# Tuning a minibinder against a mycobacterial aldolase

A surface crowded with charged and polar groups is hard to grip, because water already serves those groups well. This site on the putative 4-hydroxy-4-methyl-2-oxoglutarate aldolase of Mycobacterium bovis mixes acids, bases and exposed backbone with small hydrophobic patches. A binder has to compensate for the water it displaces from the polar parts while fitting the greasy ones.

Target sequence: MAISFRPTADLVDDIGPDVRSCDLQFRQFGGRSQFAGPISTVRCFQDNALLKSVLSQPSAGGVLVIDGAGSLHTALVGDVIAELARSTGWTGLIVHGAVRDAAALRGIDIGIKALGTNPRKSTKTGAGERDVEITLGGVTFVPGDIAYSDDDGIIVV

Starting binder, 69 residues: GPELSPEVEALLEAYARRYRAAPNSRRRREILREAMERLHRDFGDELSDEQAAFFAQTLVNAAGEPYDF

The predicted pose of the binder on its target:
């Protein structure tokens, strides 16, 4: 069951001052500038094996929130991981960290928000946690809640 | 895991060989995209989402070691 996108400004107008709006400023890298879907989460530090395994599972338009602790030292997502996510049905990735292959990412039909870029690869040990609550920019991303993302920001419902 | 027909398994093996031989991540991404497009074009009517995801997962792990990004 896929979630239909709604503009984040419209969600704020409907929900009002208690809306869960993320204060972090992300850059958009993917081929979709707007996306929405049920949240899944991964916490990891400079290691992308766990998020790769999560993205390998079928998704009905899910959004993966990846808390890389804000590290810009290595990329957590590059062009193969983004293409994998698109091909298994994910609609968007929200990366508290860095990505690589920015030019290629623009040609992949998935939403990608990240803090920035680094061409260095992360490690692949599998260290990290999945399905945990992640707090970014004053908002807690809870698995199963719905994320809405566009050029104005990220709303969680 | 989900069962794949012999025809889909043959397709997977053909693309897995190309994936293992690819010299960089750009070529691997192109192979993955091509494989998934062909999978859906030629077998889409008979595949579940779980089967397509299993195909993709198997392909991106075909090289074994941490080559993918």
């Amino acid at each position: 069951m896929a979630i239909s996108f709604r503009p984040t400004a419209d969600l704020v107008d409907d929900i009002g001052p208690d809306v869960r709006s993320c204060d972090l400023q992300f850059r958009q890298f993917g081929g979709r500038s707007q996306f929405a879907g049920p949240i899944s989460t991964v916490r990891c530090f400079q290691d992308n094996a766990l998020l790769k395994s999560v993205l390998s599972q079928p998704s009905a338009g899910g959004v993966l929130v990846i808390d890389g602790a804000g590290s810009l030292h290595t990329a957590l997502v590059g062009d193969v991981i983004a293409e994998l996510a698109r091909s298994t049905g994910w609609t968007g990735l929200i990366v508290h960290g860095a990505v690589r292959d920015a030019a290629a990412l623009r040609g992949i039909d998935i939403g990608i928000k990240a803090l920035g870029t680094n061409p260095r690869k992360s490690t692949k040990t599998g260290a990290g946690e999945r399905d945990v609550e992640i707090t970014l920019g004053g908002v807690t991303f809870v698995p199963g809640d719905i994320a809405y993302s566009d050029d104005d920001g990220i709303i969680v419902v | 895991g989900p069962e794949l027909s012999p025809e889909v398994e043959a397709l997977l093996e053909a693309y897995a060989r190309r994936y293992r031989a690819a010299p960089n991540s750009r070529r691997r991404r192109e192979i993955l995209r091509e494989a998934m497009e062909r999978l859906h074009r030629d077998f889409g009517d008979e595949l579940s989402d779980e089967q397509a995801a299993f195909f993709a997962q198997t392909l991106v792990n075909a090289a074994g070691e941490p080559y993918d990004f």

All structures and binding effects here were computed, not measured. Each trial mutated the best binder so far, called the template.

## Trial 1: Y67Q and F69D

In the binder's tail, Y67 grazed target K121 and K124, while F69 nestled among loop residues including N48, R100 and K124. Predicted affinity rose, and the pair entered the template.

D69 formed a salt bridge with target K124 and hydrogen bonds to N48 and the G78 and I81 backbone. Q67's backbone bonded to target K121. An acid plausibly suited this basic pocket, though either mutation could have contributed.

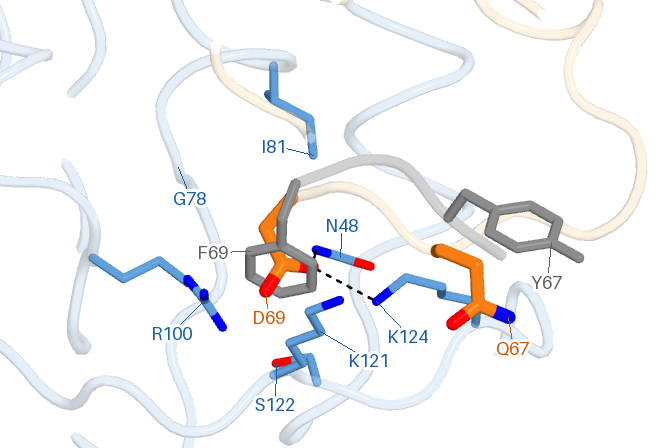
F69D and Y67Q near target N48, R100, K121 and K124, with old side chains gray, new ones orange and target residues blue. Throughout, dashed lines are the polar contacts of just the one model drawn; the text counts only contacts that most of the models share.

## Trial 2: S48T and E50D

Binder loop residue S48 had no stable partner, and E50 in helix 3 only brushed target P58. With these substitutions, predicted affinity fell. Neither residue gained a contact, and although the tail's contacts shifted, no clear cause emerged.

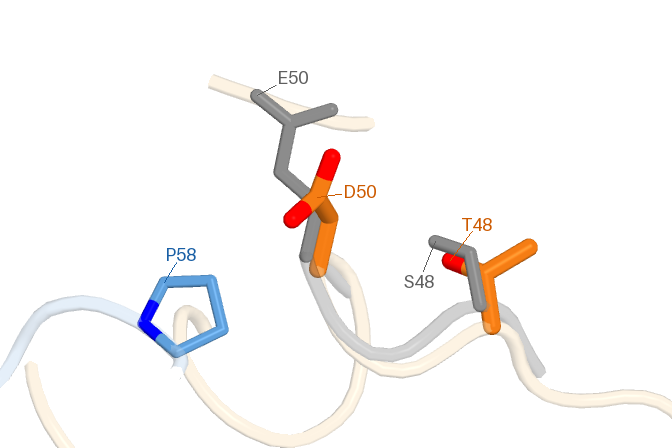
E50D and S48T, shown with target P58.

## Trial 3: R33K, H40L and Q57L

In binder helix 2, R33 paired with target E83 and bonded to the G107 backbone, but sat near positively charged R86. Binder H40 had no lasting contact, and Q57 in helix 3 rested on target S56. Predicted affinity held steady, so the template stayed.

K33 kept only its packing on target E83, L40 grazed S87, and L57 spread across K52, S53 and S56. Gains and losses may have cancelled.

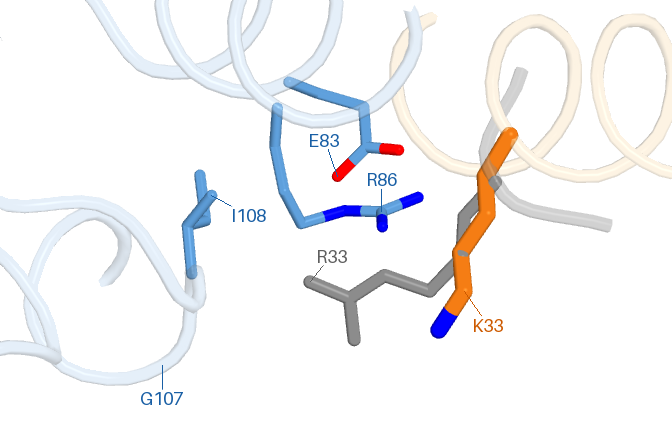
R33K beside target E83, R86, G107 and I108.

## Trial 4: Q57D, Q67Y and D69N

Binder Q57 lay against target S56, Q67 bonded to K121, and D69 paired with K124. The three mutations lowered predicted affinity.

D57 gained a hydrogen bond to target S56, Y67 kept the backbone bond, and N69 exchanged the salt bridge for extra hydrogen bonds. Such bonds may not repay the cost of stripping water from polar groups, particularly the new acid at 57.

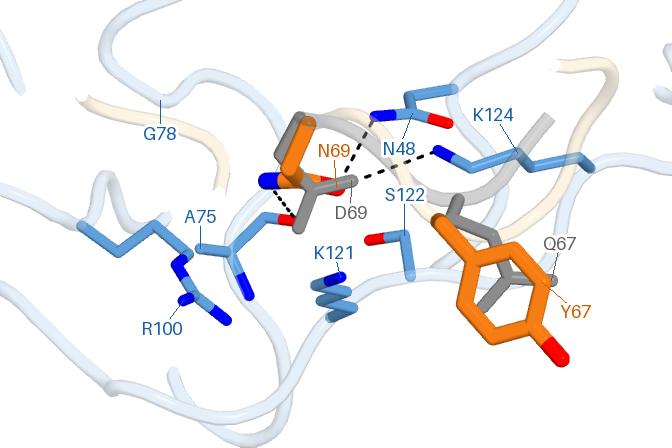
D69N and Q67Y with target N48, A75, K121 and K124.

## Trial 5: A53R and V60I

On binder helix 3, A53 touched target P58, and V60 packed against K52 and L84. Predicted affinity fell sharply, and the binder could not be placed reliably. Larger side chains may have crowded this close-fitting face, but neither was tested alone.

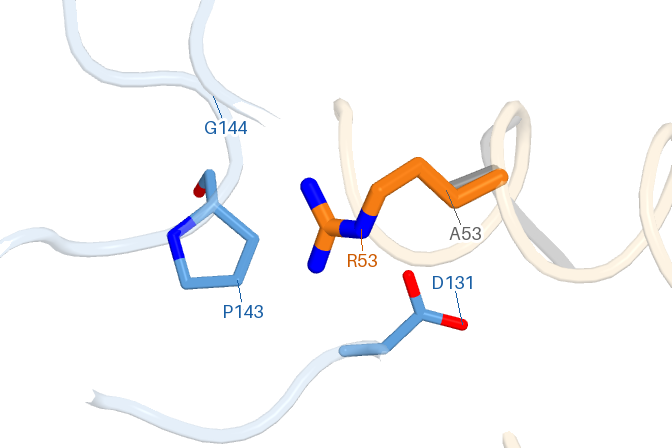
A53R near target D131, P143 and G144, with the old binder overlaid on the new pose.

## Trial 6: R29N and D69H

R29 in binder helix 2 formed a salt bridge with target D79 and lay along E83 and I108. In the tail, D69 paired with target K124. A steep fall in predicted affinity followed, leaving no trustworthy pose. Removing two charge pairs at once was a likely cause.

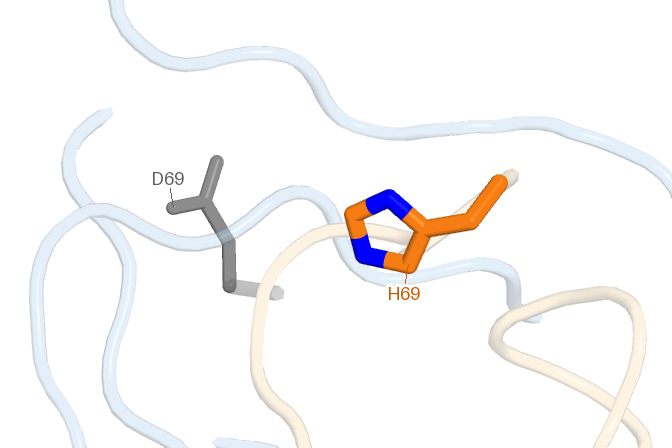
D69H, with the old binder overlaid on the new pose and no target residue nearby.

## Trial 7: L32K and Q57T

L32 in binder helix 2 covered target E83 and L84, while binder Q57 met S56. Predicted affinity dropped heavily, and the binding geometry became uncertain. Lysine may have been costly to bury against target L84, and threonine is a poor helix former.

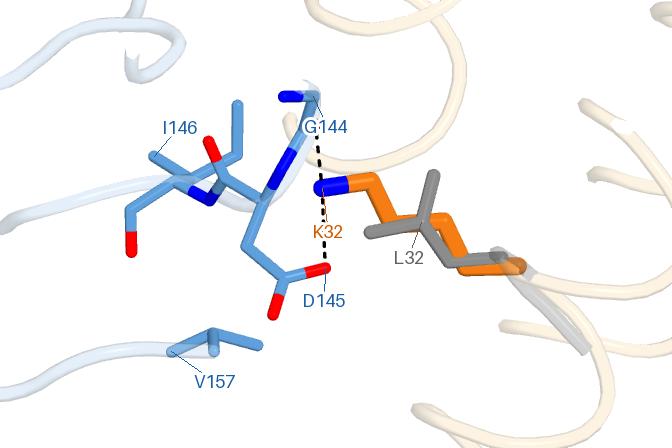
L32K near target G144, D145, I146 and V157, with the old binder superposed on the new pose.

## Trial 8: E46D and Q57D

E46 in binder helix 2 made no persistent contact, whereas binder Q57 leaned on target S56. Here predicted affinity fell.

D46 stayed off the interface, and D57 again hydrogen-bonded to target S56. Both designs carrying Q57D had now lost ground, suggesting that a short acid fitted this patch poorly.

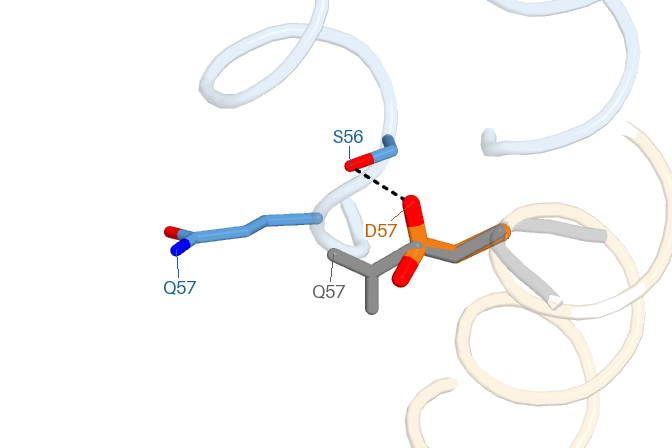
Binder mutation Q57D beside target S56 and Q57.

## Trial 9: R29N and D69Q

Binder R29 and D69 held the salt bridges to target D79 and K124, respectively. Replacing them sent predicted affinity far down, with no dependable pose. This echoed trial 6, but because both included R29N, neither revealed the separate cost at position 69.

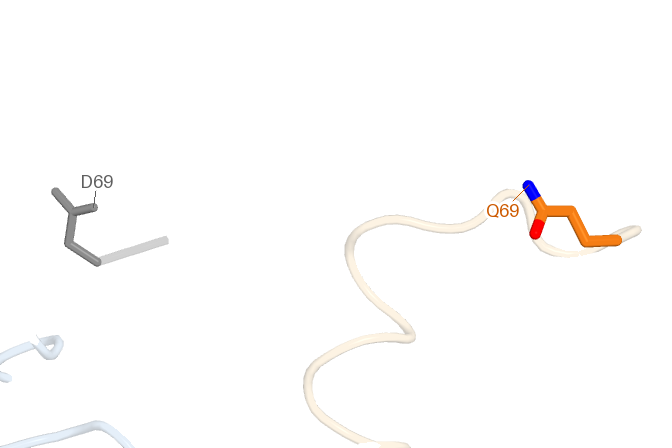
D69Q, with the old binder laid over the new pose and no target residue in range.

## Trial 10: R33K, Q57L and P66D

Binder R33 paired with target E83 near R86, binder Q57 touched S56, and the tail's P66 rested on K124. Predicted affinity rose sharply, and all three mutations were carried forward.

K33 gave up the salt bridge but also the close approach to target R86. L57 covered target K52, S53 and S56, and D66's backbone bonded to K121. Trial 3 differed only in having H40L instead of P66D, so the tail change may have helped in this setting, perhaps by adding an acid near the target's lysines.

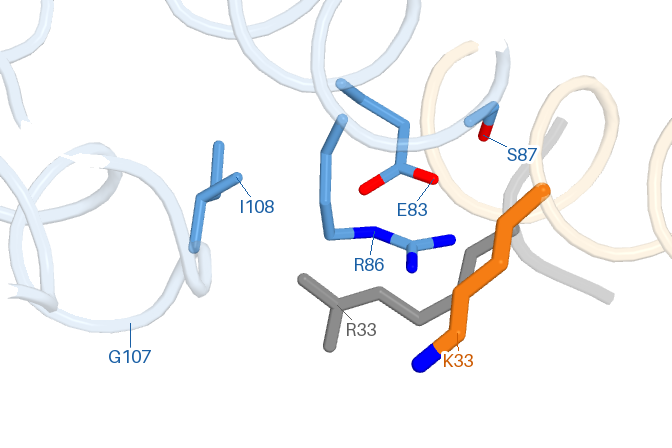
R33K with target E83, R86, S87, G107 and I108.

## Trial 11: R26A and H40L

On binder helix 2, R26 skimmed target D79 and H40 skimmed S87. Predicted affinity was essentially unchanged, and neither mutation was kept. The replacements made equally faint contacts, as might be expected at the rim of an interface.

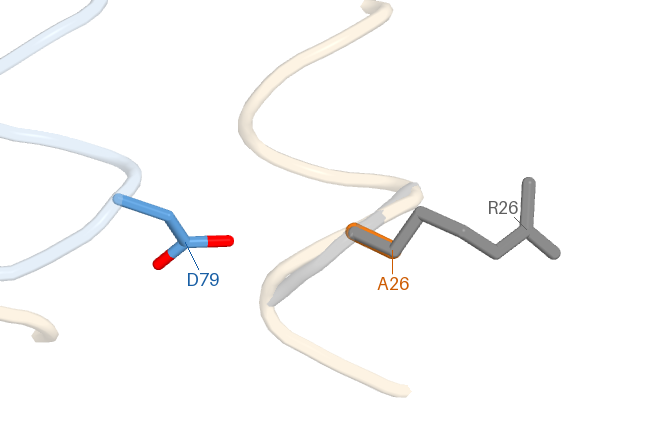
R26A next to target D79.

## Trial 12: A52I and D66N

A52 in binder helix 3 scarcely reached target S56 and P58, while D66 bonded to K121 through its backbone. A slight rise in predicted affinity made this the new template.

I52 packed against target P58, whose nonpolar ring plausibly suited the larger hydrocarbon. N66 lost the bond to target K121, but binder V60 regained L84 and H40 bonded to the S87 backbone. An acid at 66 thus appeared dispensable.

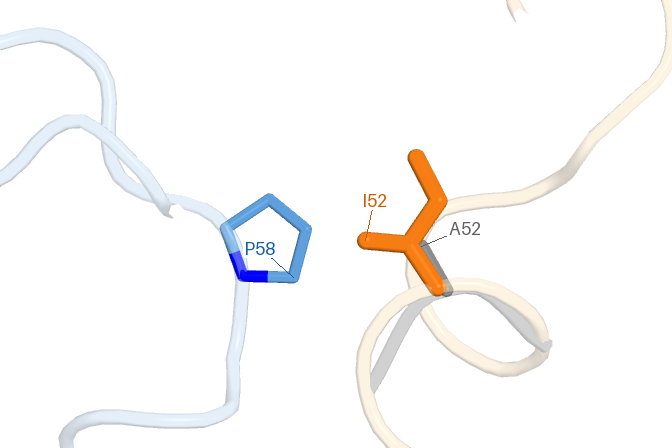
A52I beside target P58.

## Trial 13: A16I and A62F

Neither A16 in binder helix 1 nor A62 in helix 3 consistently touched the target. Predicted affinity stayed level, and the template was retained. The bulkier replacements found no partners either, so their added hydrophobic surface probably went unused.

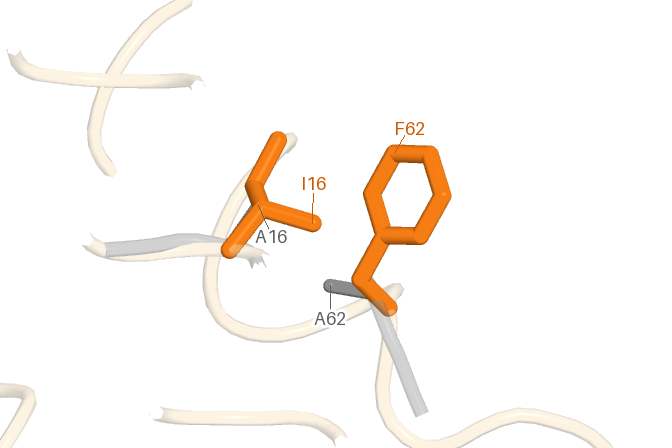
A16I and A62F, with no target residue close enough to show.

## Trial 14: A53G, A63G and D69N

In binder helix 3, A53 now touched target Q57, and A63 had no partner. D69 held its salt bridge to target K124. The mutations left predicted affinity about the same and were set aside.

G53 made only glancing contact and G63 none. N69 hydrogen-bonded to target N48, K124 and the A75 backbone, suggesting that a neutral group of aspartate's size could substitute for the charge.

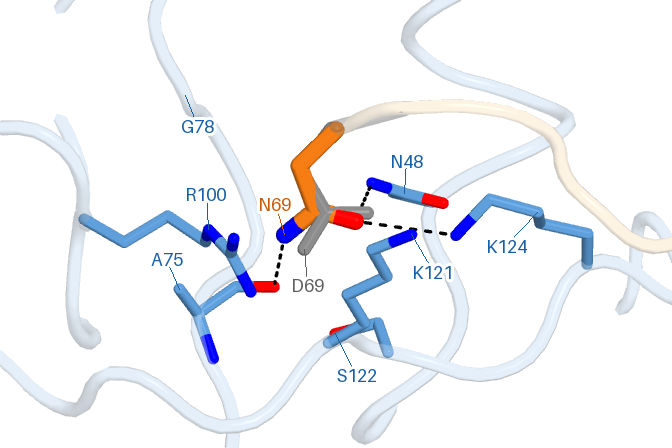
D69N among target N48, A75, G78, R100 and K124.

## Trial 15: N66P and Q67Y

Binder N66 brushed target K121, while Q67 bonded to K52 and K121 and lay against K124. Restoring the starting residues hardly moved predicted affinity, so the template stood.

Both P66 and Y67 bonded to target K121 through their backbones, which may explain why different side chains were tolerated.

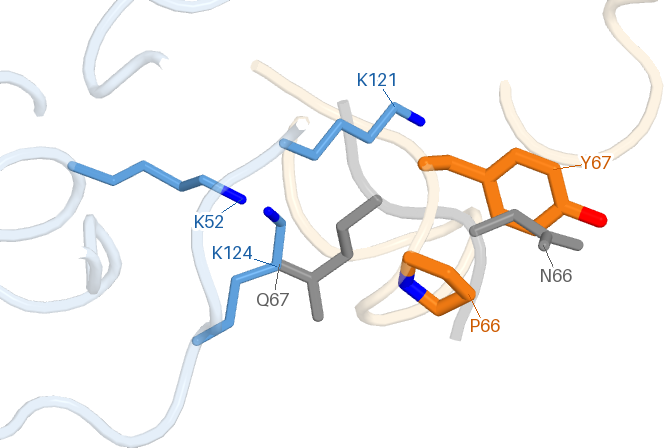
Q67Y and N66P near target K52, K121 and K124.

## Trial 16: K33Y and D49E

Binder K33 lay against target E83, and D49 in helix 3 against P58. Predicted affinity plunged, and no pose could be trusted. Either larger residue might have disturbed the fit, but there were no reliable contacts to show how.

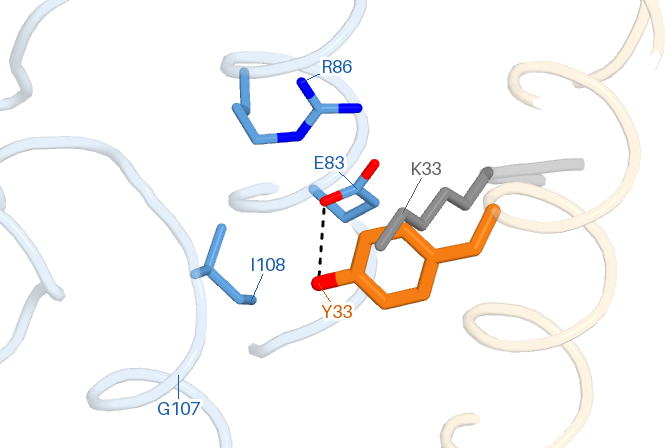
K33Y with target E83, R86, G107 and I108.

## Trial 17: N61F and D69L

N61 in binder helix 3 hydrogen-bonded to target K52, and D69 engaged N48, S122 and K124. The result was a large fall in predicted affinity, with the binder's placement unresolved. Neither new side chain could supply those polar bonds, a likely reason, although the starting design had accommodated phenylalanine at 69.

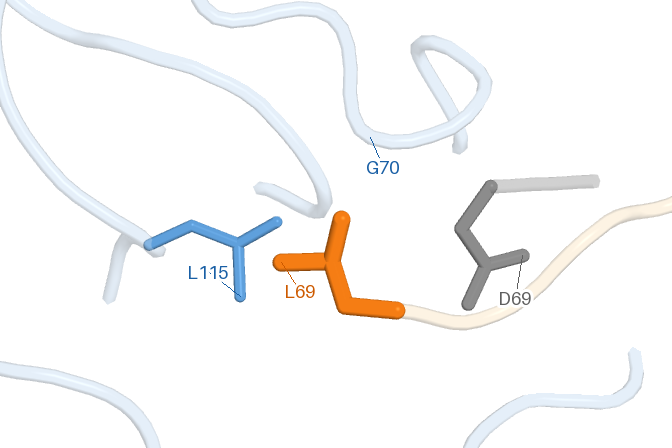
D69L near target G70 and L115, with the old binder aligned to the new pose.

## Trial 18: L57N and Q67Y

Binder L57 spanned target K52, S53 and S56, and Q67 contacted K52, K121 and K124. Predicted affinity fell steeply.

N57 reached only target S56, adding a hydrogen bond there, while Y67 packed against K52 and K124 without hydrogen bonds. Binder helix 2 also lost contacts. Since Q67Y had been tolerated alongside N66P, losing leucine's broad packing seemed the likelier cause.

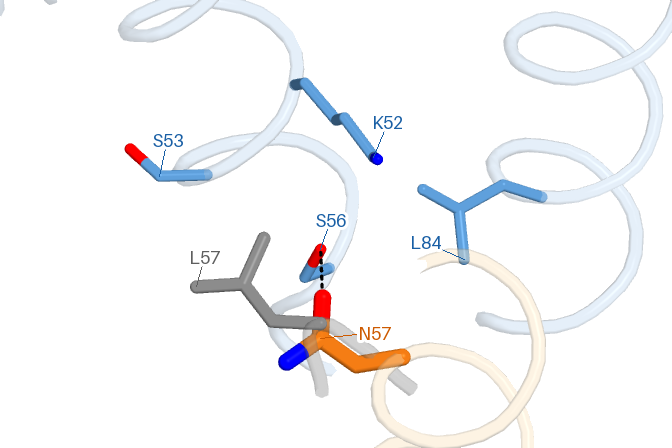
L57N beside target K52, S53, S56 and L84.

## Trial 19: Q67W and D68F

In the binder's tail, Q67 engaged target K52, K121 and K124, and D68 rested on V80. With two aromatics in their place, predicted affinity fell.

W67 kept only the backbone bond to target K121, and F68 made little contact. Neighboring D69 lost its bonds to target N48, G78 and I81, suggesting that the rings disturbed the seating of the tail's tip.

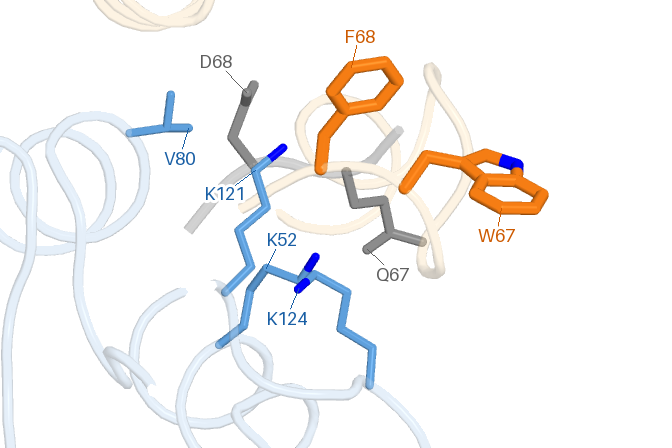
D68F and Q67W with target K52, V80, K121 and K124.

## What this target wants from a binder

The best design came from trial 12 and carried R33K, A52I, Q57L, P66N, Y67Q and F69D. Its predicted affinity was far above that of the start, and its interface was modelled with confidence.

Final sequence: GPELSPEVEALLEAYARRYRAAPNSRRRREILKEAMERLHRDFGDELSDEQIAFFALTLVNAAGENQDD

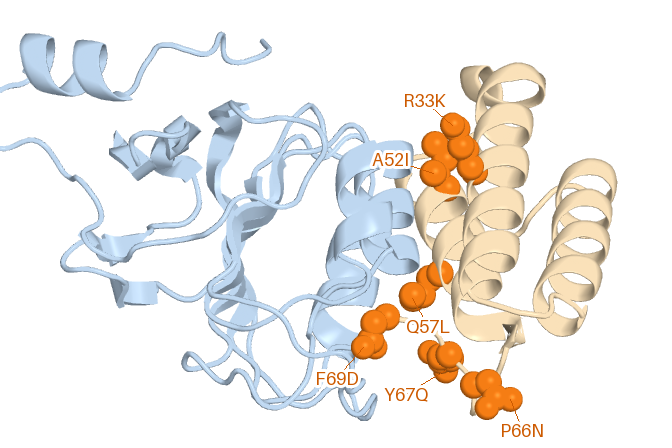
The final complex, with the target pale blue, the binder pale orange and the mutated side chains as orange spheres.

The predictions favored two helices and a tail working together, although grouped mutations left individual preferences as inferences. On helix 2, they favored R29 opposite target D79, hydrophobic L32 against L84, and flexible K33 beside E83. On helix 3, they favored nonpolar packing, with I52 on target P58, L57 across K52, S53 and S56, and V60 on L84. A small residue at binder position 53 and a hydrogen bond from N61 to target K52 completed that face.

In the tail, the preferred residue at 69 was short and polar, aspartate or possibly asparagine, reaching target N48 and K124. Binder positions 66 and 67 were more permissive. The predictions argued against short polar residues at 57, a charge at 32, added bulk at 53 and 60 together, paired aromatics at 67 and 68, and combinations that stripped the polar anchors from 29 or 61 along with 69.